Scientist: How does a minibinder grip a surface that mixes exposed aromatic rings with lysine-rich stretches? The target is an MnmC-like methyltransferase domain-containing protein from Helicobacter.

Target sequence: MDKKLLSKDGSYTYFSHLFGECYHSLKDGAYNETLHKYIYPPFYFCDFQNKPLRILDLCFGLGYNSSLAAKAYHDYPNSVCIIAPEIDRGVLEKISTLNCNFTKEQLHILAQEKPLWLAEQICLQVPFGDALEIIPGLERFDIIYLDAFSLKSTPQFWNKEFFALLYAILEERGIMMSYSTHAKIYENARESGFRVYKYKNHFCRKSSIFTKAISLTSPNLLEIF

Starting binder: MTRPEENLKKFGDDVKDFVKAMENPDESDLEDLLDDDDDDDDFDDDQREARRIVRLLDGEDDD

Predicted structure:
Amino acid sequence: MDKKLLSKDGSYTYFSHLFGECYHSLKDGAYNETLHKYIYPPFYFCDFQNKPLRILDLCFGLGYNSSLAAKAYHDYPNSVCIIAPEIDRGVLEKISTLNCNFTKEQLHILAQEKPLWLAEQICLQVPFGDALEIIPGLERFDIIYLDAFSLKSTPQFWNKEFFALLYAILEERGIMMSYSTHAKIYENARESGFRVYKYKNHFCRKSSIFTKAISLTSPNLLEIF
Amino acid sequence: MTRPEENLKKFGDDVKDFVKAMENPDESDLEDLLDDDDDDDDFDDDQREARRIVRLLDGEDDD
């Protein structure tokens, strides 16, 4: 039976016995990690010029990325579409025990694979299935959260073929984030054509940012060539 | 007090602190950025601790 764990910032996560891993960093905190590695970078590094936004959340997990994205974009003046594939329907029960990301009524809607409106202009969809089968049928994304289980547990989401798929579906001026700073992952991303940055801010341990056409410049970034 | 309500209230302050920190990086952040550790050691440390905690909880369940 999977275990609910308290992380250092007071937010809860789970340990998955199937994957042998936590969904989130206990040391960074589930809430804190989500904000600093995934939610905040697009606000700081990008200007989407109020166009409609598409966000790919890989993968839905315990809903931290998607629920916090909805809060962060609450005042965005155009539509926001969040697509968050998930293979394990069992996450919905785990989320119900967290009392923080979604209400019971919202989880019921997600269980039916219906669109969930988190604000007038913000829609979340959680297609259940293998992300490798779901993603090729989707339109391009401005923002990708690459937050799958590790290279050890789910190597199919970190190989060259998957990075090539992510490259094809990221908009030219889009941005992708991930917790992993593994050299092999950087190699795969660069071979697909991504610009690769190691990223560090004061509030969280290091992580990574990937772009296509946009060149980023910041003292918080180190481009990996 | 629920975590969503607490997080929403703190969210605005966290954004301001984040922007201020990004505009004023300190030396320790720059040193971490230049660190050659490319093996996901932070992730591995987190998962080792998580497995330790889970083993303790499973031992309590044996009673």
């Amino acid at each position: 039976m999977d275990k609910k764990l308290l992380s250092k910032d007071g937010s809860y996560t789970y340990f998955s016995h199937l994957f042998g891993e936590c969904y989130h960093s206990l040391k960074d905190g589930a809430y804190n990690e989500t904000l600093h590695k995934y939610i905040y970078p697009p606000f700081y590094f990008c200007d989407f010029q109020n166009k409609p936004l598409r966000i790919l959340d890989l993968c839905f997990g315990l809903g931290y990325n998607s629920s916090l994205a909805a809060k962060a974009y609450h005042d965005y003046p155009n539509s926001v579409c969040i697509i968050a594939p998930e293979i394990d329907r069992g996450v919905l029960e785990k989320i119900s025990t967290l009392n923080c990301n979604f209400t019971k009524e919202q989880l019921h809607i997600l269980a039916q694979e219906k669109p969930l409106w988190l604000a007038e202009q913000i829609c979340l969809q959680v297609p259940f299935g293998d992300a490798l089968e779901i993603i090729p049928g989707l339109e391009r994304f401005d923002i990708i959260y690459l937050d799958a289980f590790s290279l050890k547990s789910t190597p199919q989401f970190w190989n060259k073929e998957f990075f090539a798929l992510l490259y094809a579906i990221l908009e030219e001026r889009g941005i992708m984030m991930s917790y992993s700073t593994h050299a092999k992952i950087y190699e795969n991303a660069r071979e697909s054509g991504f610009r690769v940055y190691k990223y560090k801010n004061h509030f969280c341990r290091k992580s990574s940012i990937f772009t296509k056409a946009i060149s980023l410049t910041s003292p918080n970034l180190l481009e990996i060539f | 007090m629920t975590r969503p309500e607490e997080n929403l209230k703190k969210f605005g302050d966290d954004v301001k602190d984040f922007v201020k920190a990004m505009e004023n990086p300190d030396e320790s952040d720059l040193e971490d950025l230049l660190d050659d550790d490319d093996d996901d050691d932070d992730f591995d440390d987190d998962q080792r601790e998580a497995r330790r905690i889970v083993r303790l909880l499973d031992g309590e369940d044996d009673d």

Colleague: It has to bury oily groups without stranding charges. At the start, binder helices 1 and 2 cover the target's L35, Y40 and Y44, while acidic residues further along meet its K152, K198, K200 and K206. Every structure and binding effect here is inferred by computation, not measured.

Scientist: What do R3W in helix 1 and M22T and E23Y in helix 2 do?

Colleague: The variant is predicted to bind more weakly, so the start remains the current lead. Binder M22 lies against the target's Y44, F45, Y199 and N220. The shorter threonine hydrogen-bonds to Y44 and touches F203, but leaves the other three. Y23 leans on target Y44, and W3 finds no lasting partner. Losing methionine's reach may be the cost, though the mutations aren't separated.

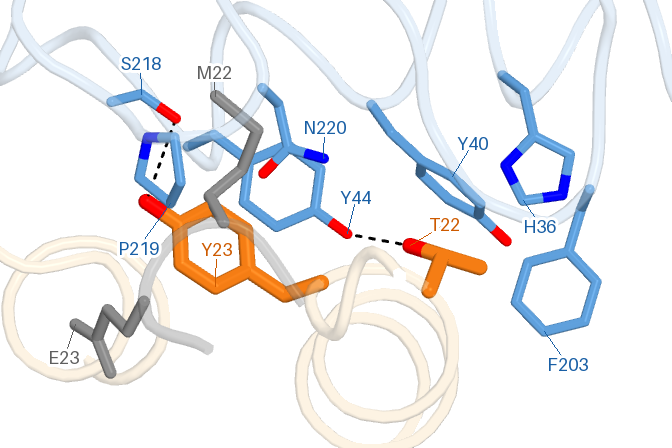
M22T and E23Y near target Y44, F203 and N220, with old side chains gray, new ones orange and target residues blue. These views use one predicted model apiece and draw its polar contacts as dashes; the description keeps to bonds found in a majority of the models.

Scientist: How about P4Y in helix 1 with D40Q in the acidic loop?

Colleague: Predicted binding is about the same, and neither is kept. Tyrosine gives position 4 a contact with target Y44. However, D40's hydrogen bonds to target S180 and the T181 and H182 backbone vanish, leaving glutamine simply resting on H182. Gain and loss may cancel.

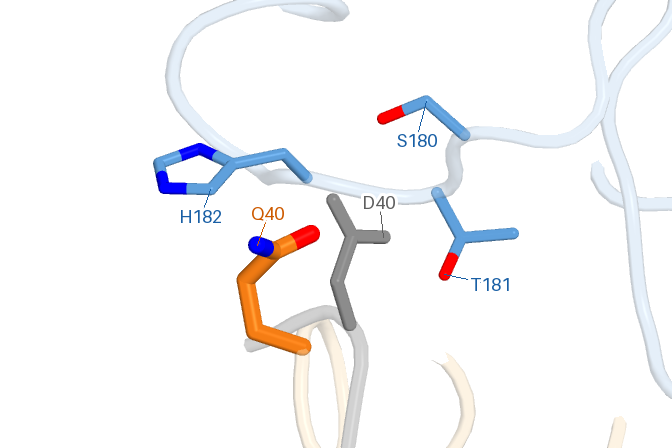
D40Q beside target S180, T181 and H182.

Scientist: And D38R in that loop, with R51Y in helix 4?

Colleague: The modelled interaction hardly changes, so the current lead stays. Arginine still touches target A183, but gives up D38's backbone hydrogen bond there and its salt bridge with K198. Y51 does what R51 did, contacting target F15 and hydrogen-bonding to the G20 backbone.

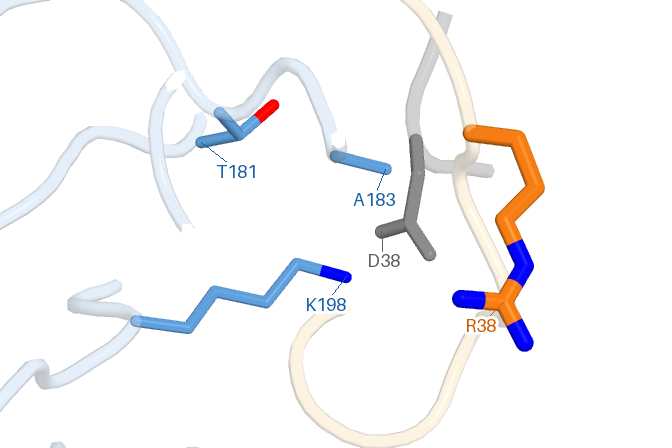
D38R with target T181, A183 and K198.

Scientist: What about N7L and K10Q in helix 1?

Colleague: The pair is predicted to stabilize the complex and becomes the current lead. N7 only grazed target K71, whereas leucine nestles against the target's Y40, F43 and A72. K10 had no stable partner, while glutamine meets target K71 and H74, with a backbone hydrogen bond to K71. Covering hydrophobic surface and removing a positive charge near a lysine could both help.

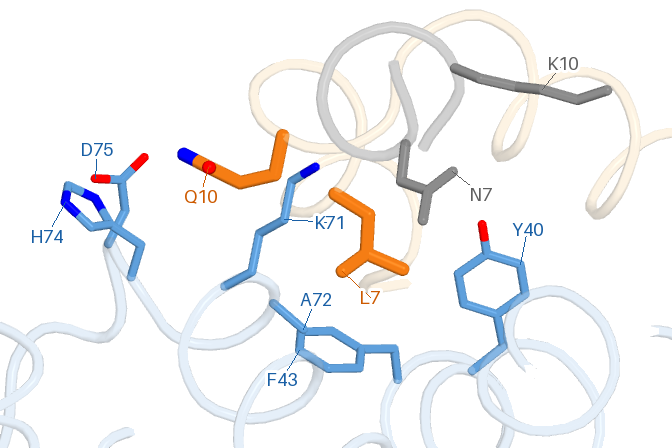
N7L and K10Q among target Y40, F43, K71, A72 and H74.

Scientist: In the same helix, what do R3F, P4M and F11Y give?

Colleague: The modelled interaction gets weaker, and all three are dropped. F3 still touches target F43 but loses R3's backbone hydrogen bond to it. M4 adds that ring to proline's contact with target Y44. Y11 hydrogen-bonds to the backbone of target L68 and A72, but loses F11's contact with L35. A hydroxyl may fit poorly there, although any of the three could be responsible.

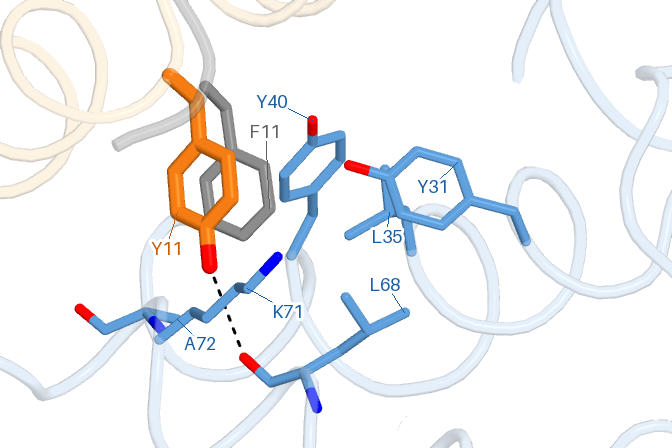
F11Y with target L35, L68, K71 and A72.

Scientist: What happens with Q10E, plus D26T in the loop after helix 2?

Colleague: The predicted effect is neutral, so the current lead stands. Glutamate stays against target K71 but loses the hydrogen bond and the H74 contact, and sits near the like-charged D75. Threonine settles on target H202, which D26 only brushed, perhaps compensating.

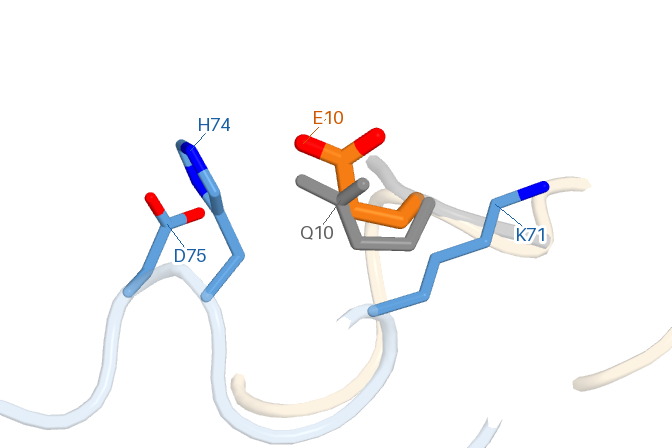
Q10E near target K71, H74 and D75.

Scientist: And F11M alone?

Colleague: It is predicted to bind more weakly, so phenylalanine stays. Methionine retains target K71 and A72 but loses L35, as tyrosine did. Binder L7 also leaves target Y40 and A72, with L8 stepping in, but the preceding variant shows that shift without a net penalty. I infer that a plain aromatic ring fills the space toward L35 best.

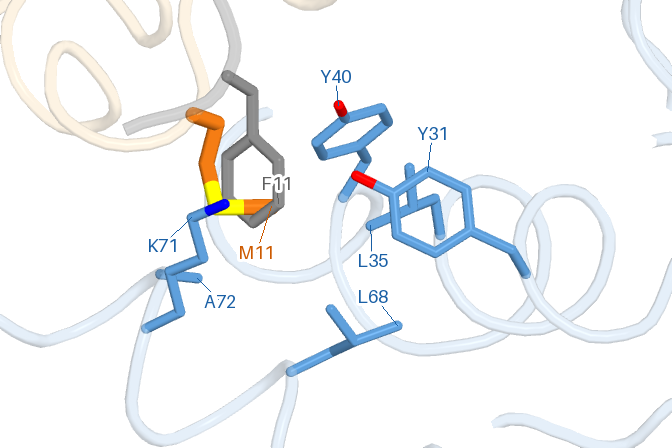
F11M with target L35, K71 and A72.

Scientist: What about L7F in helix 1 with D44E in helix 4?

Colleague: Predicted binding holds level, and neither is adopted. The larger ring keeps target F43 but exchanges Y40 and A72 for Y76 and P77, while binder L8 covers Y40. E44 preserves the salt bridge to target K152. Both look like even trades.

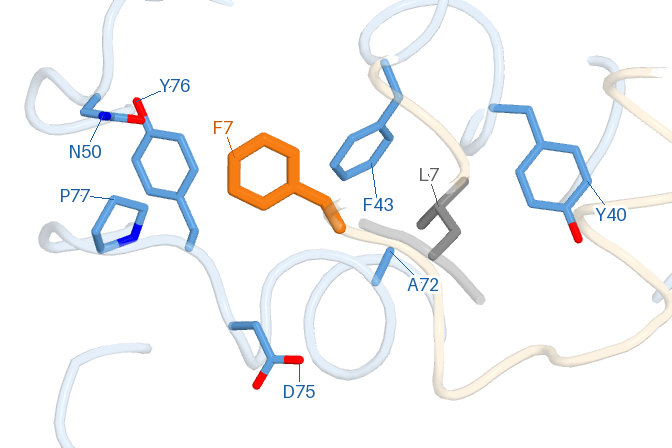
L7F among target Y40, F43, A72, Y76 and P77.

Scientist: How do P4I in helix 1 and D58E in helix 4 fare?

Colleague: The predicted effect is positive, making this the current lead. Proline touched target Y44, and isoleucine reaches F43 as well. At position 58, a salt bridge to target K3 gives way to contact with that lysine and a hydrogen bond to H17. Extra hydrophobic cover and glutamate's longer reach are both plausible contributors.

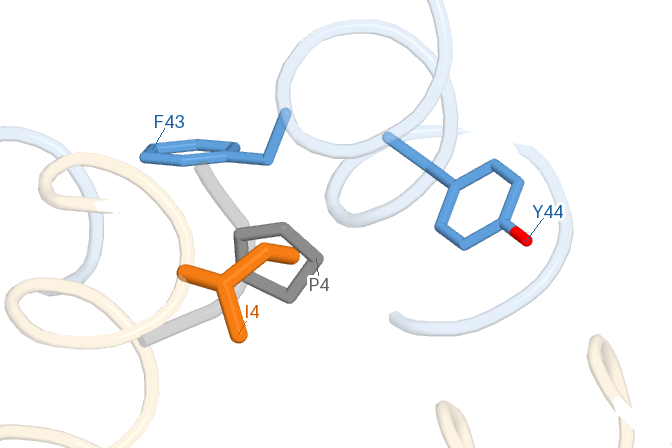
P4I beside target F43 and Y44.

Scientist: What of E6Y in helix 1, D26T in the loop and F43W in binder helix 4?

Colleague: This variant is predicted to bind more tightly and takes over as the current lead. E6 touched only target D75, another acid. Tyrosine spreads across the target's F43, D75, Y76 and P77 and hydrogen-bonds to N50. Binder F43 lay against target E21, S150 and Y179. Tryptophan keeps Y179, adds C22, H24 and S25, and donates a hydrogen bond to E21, which phenylalanine cannot do. T26 again meets target H202. It appeared earlier in a neutral pair, so I suspect the aromatics, without being able to separate them.

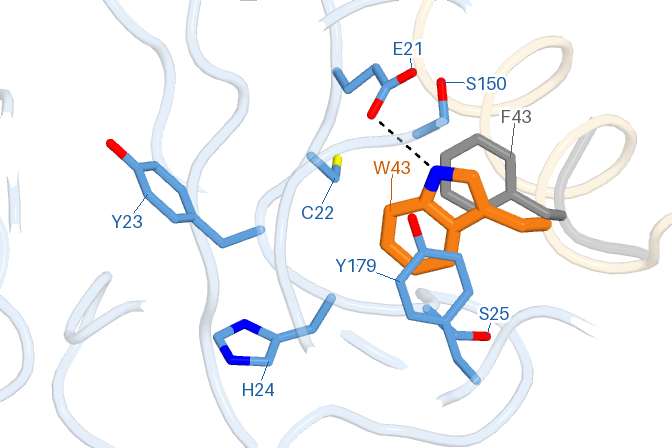
F43W with target E21, C22, H24, S25 and Y179.

Scientist: And D17V in helix 2?

Colleague: The modelled interaction is essentially unchanged, and D17 stays. Both side chains lie against target F203, so making this contact more hydrophobic seems to offer little.

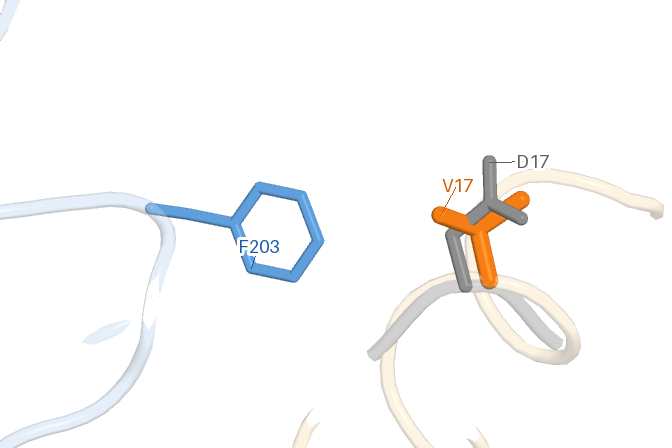
D17V next to target F203.

Scientist: What do D42S and D46L do in helix 4?

Colleague: They are predicted to destabilize the complex and are set aside. D42 forms a salt bridge with target K206, while D46 forms one with R205 and hydrogen-bonds to S25. Serine offers a hydrogen bond to R205, and leucine rests against K27 and R205, but both bridges are gone. Binder W43 also loses its bond to target E21. This basic patch probably prefers acids, even with target D28 near position 46.

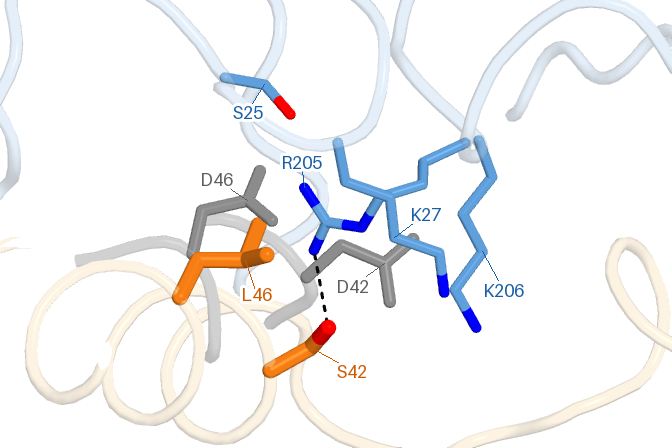
D42S and D46L near target S25, K27, R205 and K206.

Scientist: How about D35V, in the loop after helix 3?

Colleague: The modelled interaction gets stronger, and this becomes the current lead. Aspartate's link was a backbone hydrogen bond to target K198, with no salt bridge. Valine keeps that bond and adds contact with K206, presumably along its hydrocarbon stem. Binder D37 also gains hydrogen bonds to target T181 and A183, so valine may help by settling the loop.

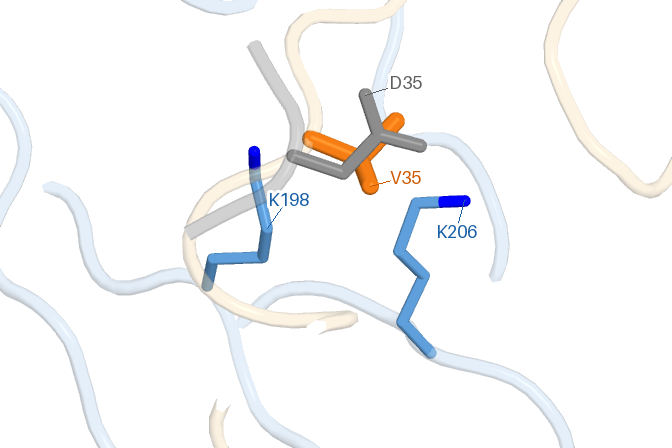
D35V with target K198 and K206.

Scientist: And D29H in helix 3 with D37M in the loop?

Colleague: The predicted effect is negative, so the current lead is retained. Histidine hydrogen-bonds to target N220 and the K200 backbone, but lacks D29's salt bridge to K200 and its bond to the H202 backbone. Methionine scarcely reaches target T181 and A183, losing D37's hydrogen bonds and its salt bridge to K206. Unlike D35, these acids have charged partners, which may explain the cost.

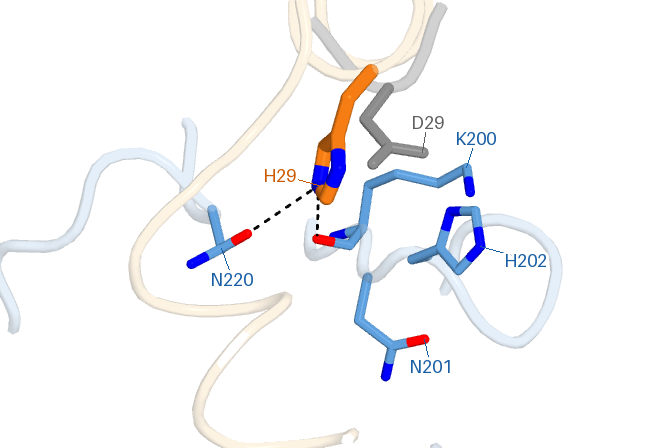
D29H among target K200, N201, H202 and N220.

Scientist: What about D14S and F18W in helix 2?

Colleague: Predicted binding stays much the same, and neither is carried forward. Position 14 only skims target Y40 with either residue. Tryptophan keeps phenylalanine's contacts with target H36, Y40 and Y44 and adds F203. Binder V15 and V35 lose contacts elsewhere, possibly offsetting that addition.

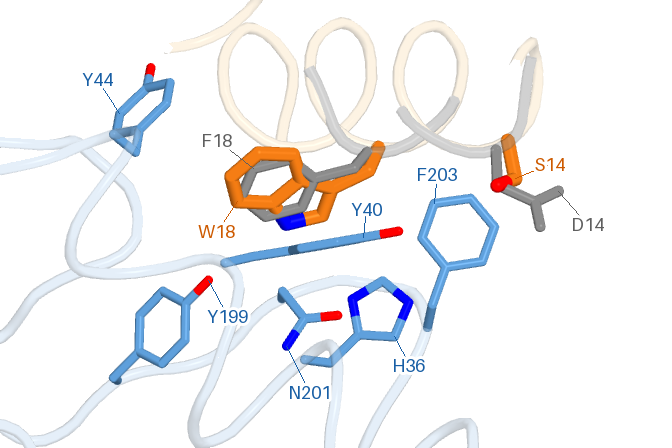
D14S and F18W near target H36, Y40, Y44 and F203.

Scientist: Which design comes out best overall?

Colleague: The one carrying P4I, E6Y, N7L, K10Q, D26T, D35V, F43W and D58E. It is predicted to bind far more tightly than the start, with a confidently modelled interface.

Final binder: MTRIEYLLKQFGDDVKDFVKAMENPTESDLEDLLVDDDDDDDWDDDQREARRIVRLLEGEDDD

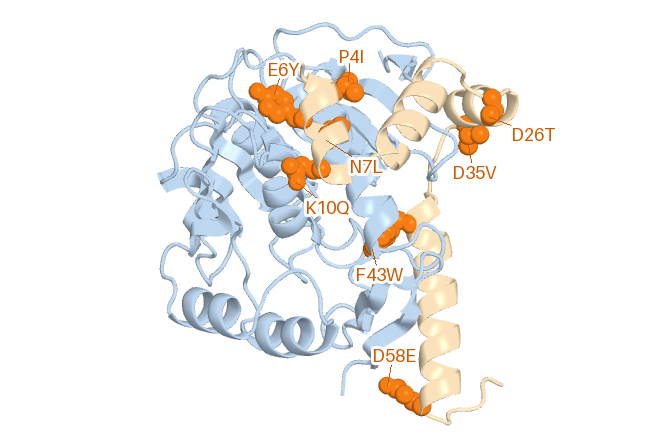
The final complex, with the target pale blue, the binder pale orange and side chains that differ from the start as orange spheres.

Scientist: So what does this target want from a binder?

Colleague: The predictions favor hydrophobic cover over the target's Y40, F43 and Y44, supplied by binder I4, Y6, L7 and F18. They favor phenylalanine at binder position 11, reaching target L35, and a long nonpolar side chain like M22 toward target F45 and Y199. Binder L33, never varied, sits among target Y199, L221 and L222. Binder W43 offers both a broad ring and a donor for target E21.

Acids look most useful at binder positions 29, 37, 42 and 46, paired with target K200, R205 and K206, while position 35 does better with valine. Apart from F11M and D35V, those preferences rest on grouped mutations. The predictions argue against replacing F11 with methionine, shortening M22, or trading well-paired acids for uncharged side chains, and they show no net gain from bulkier rings at positions 7 and 18.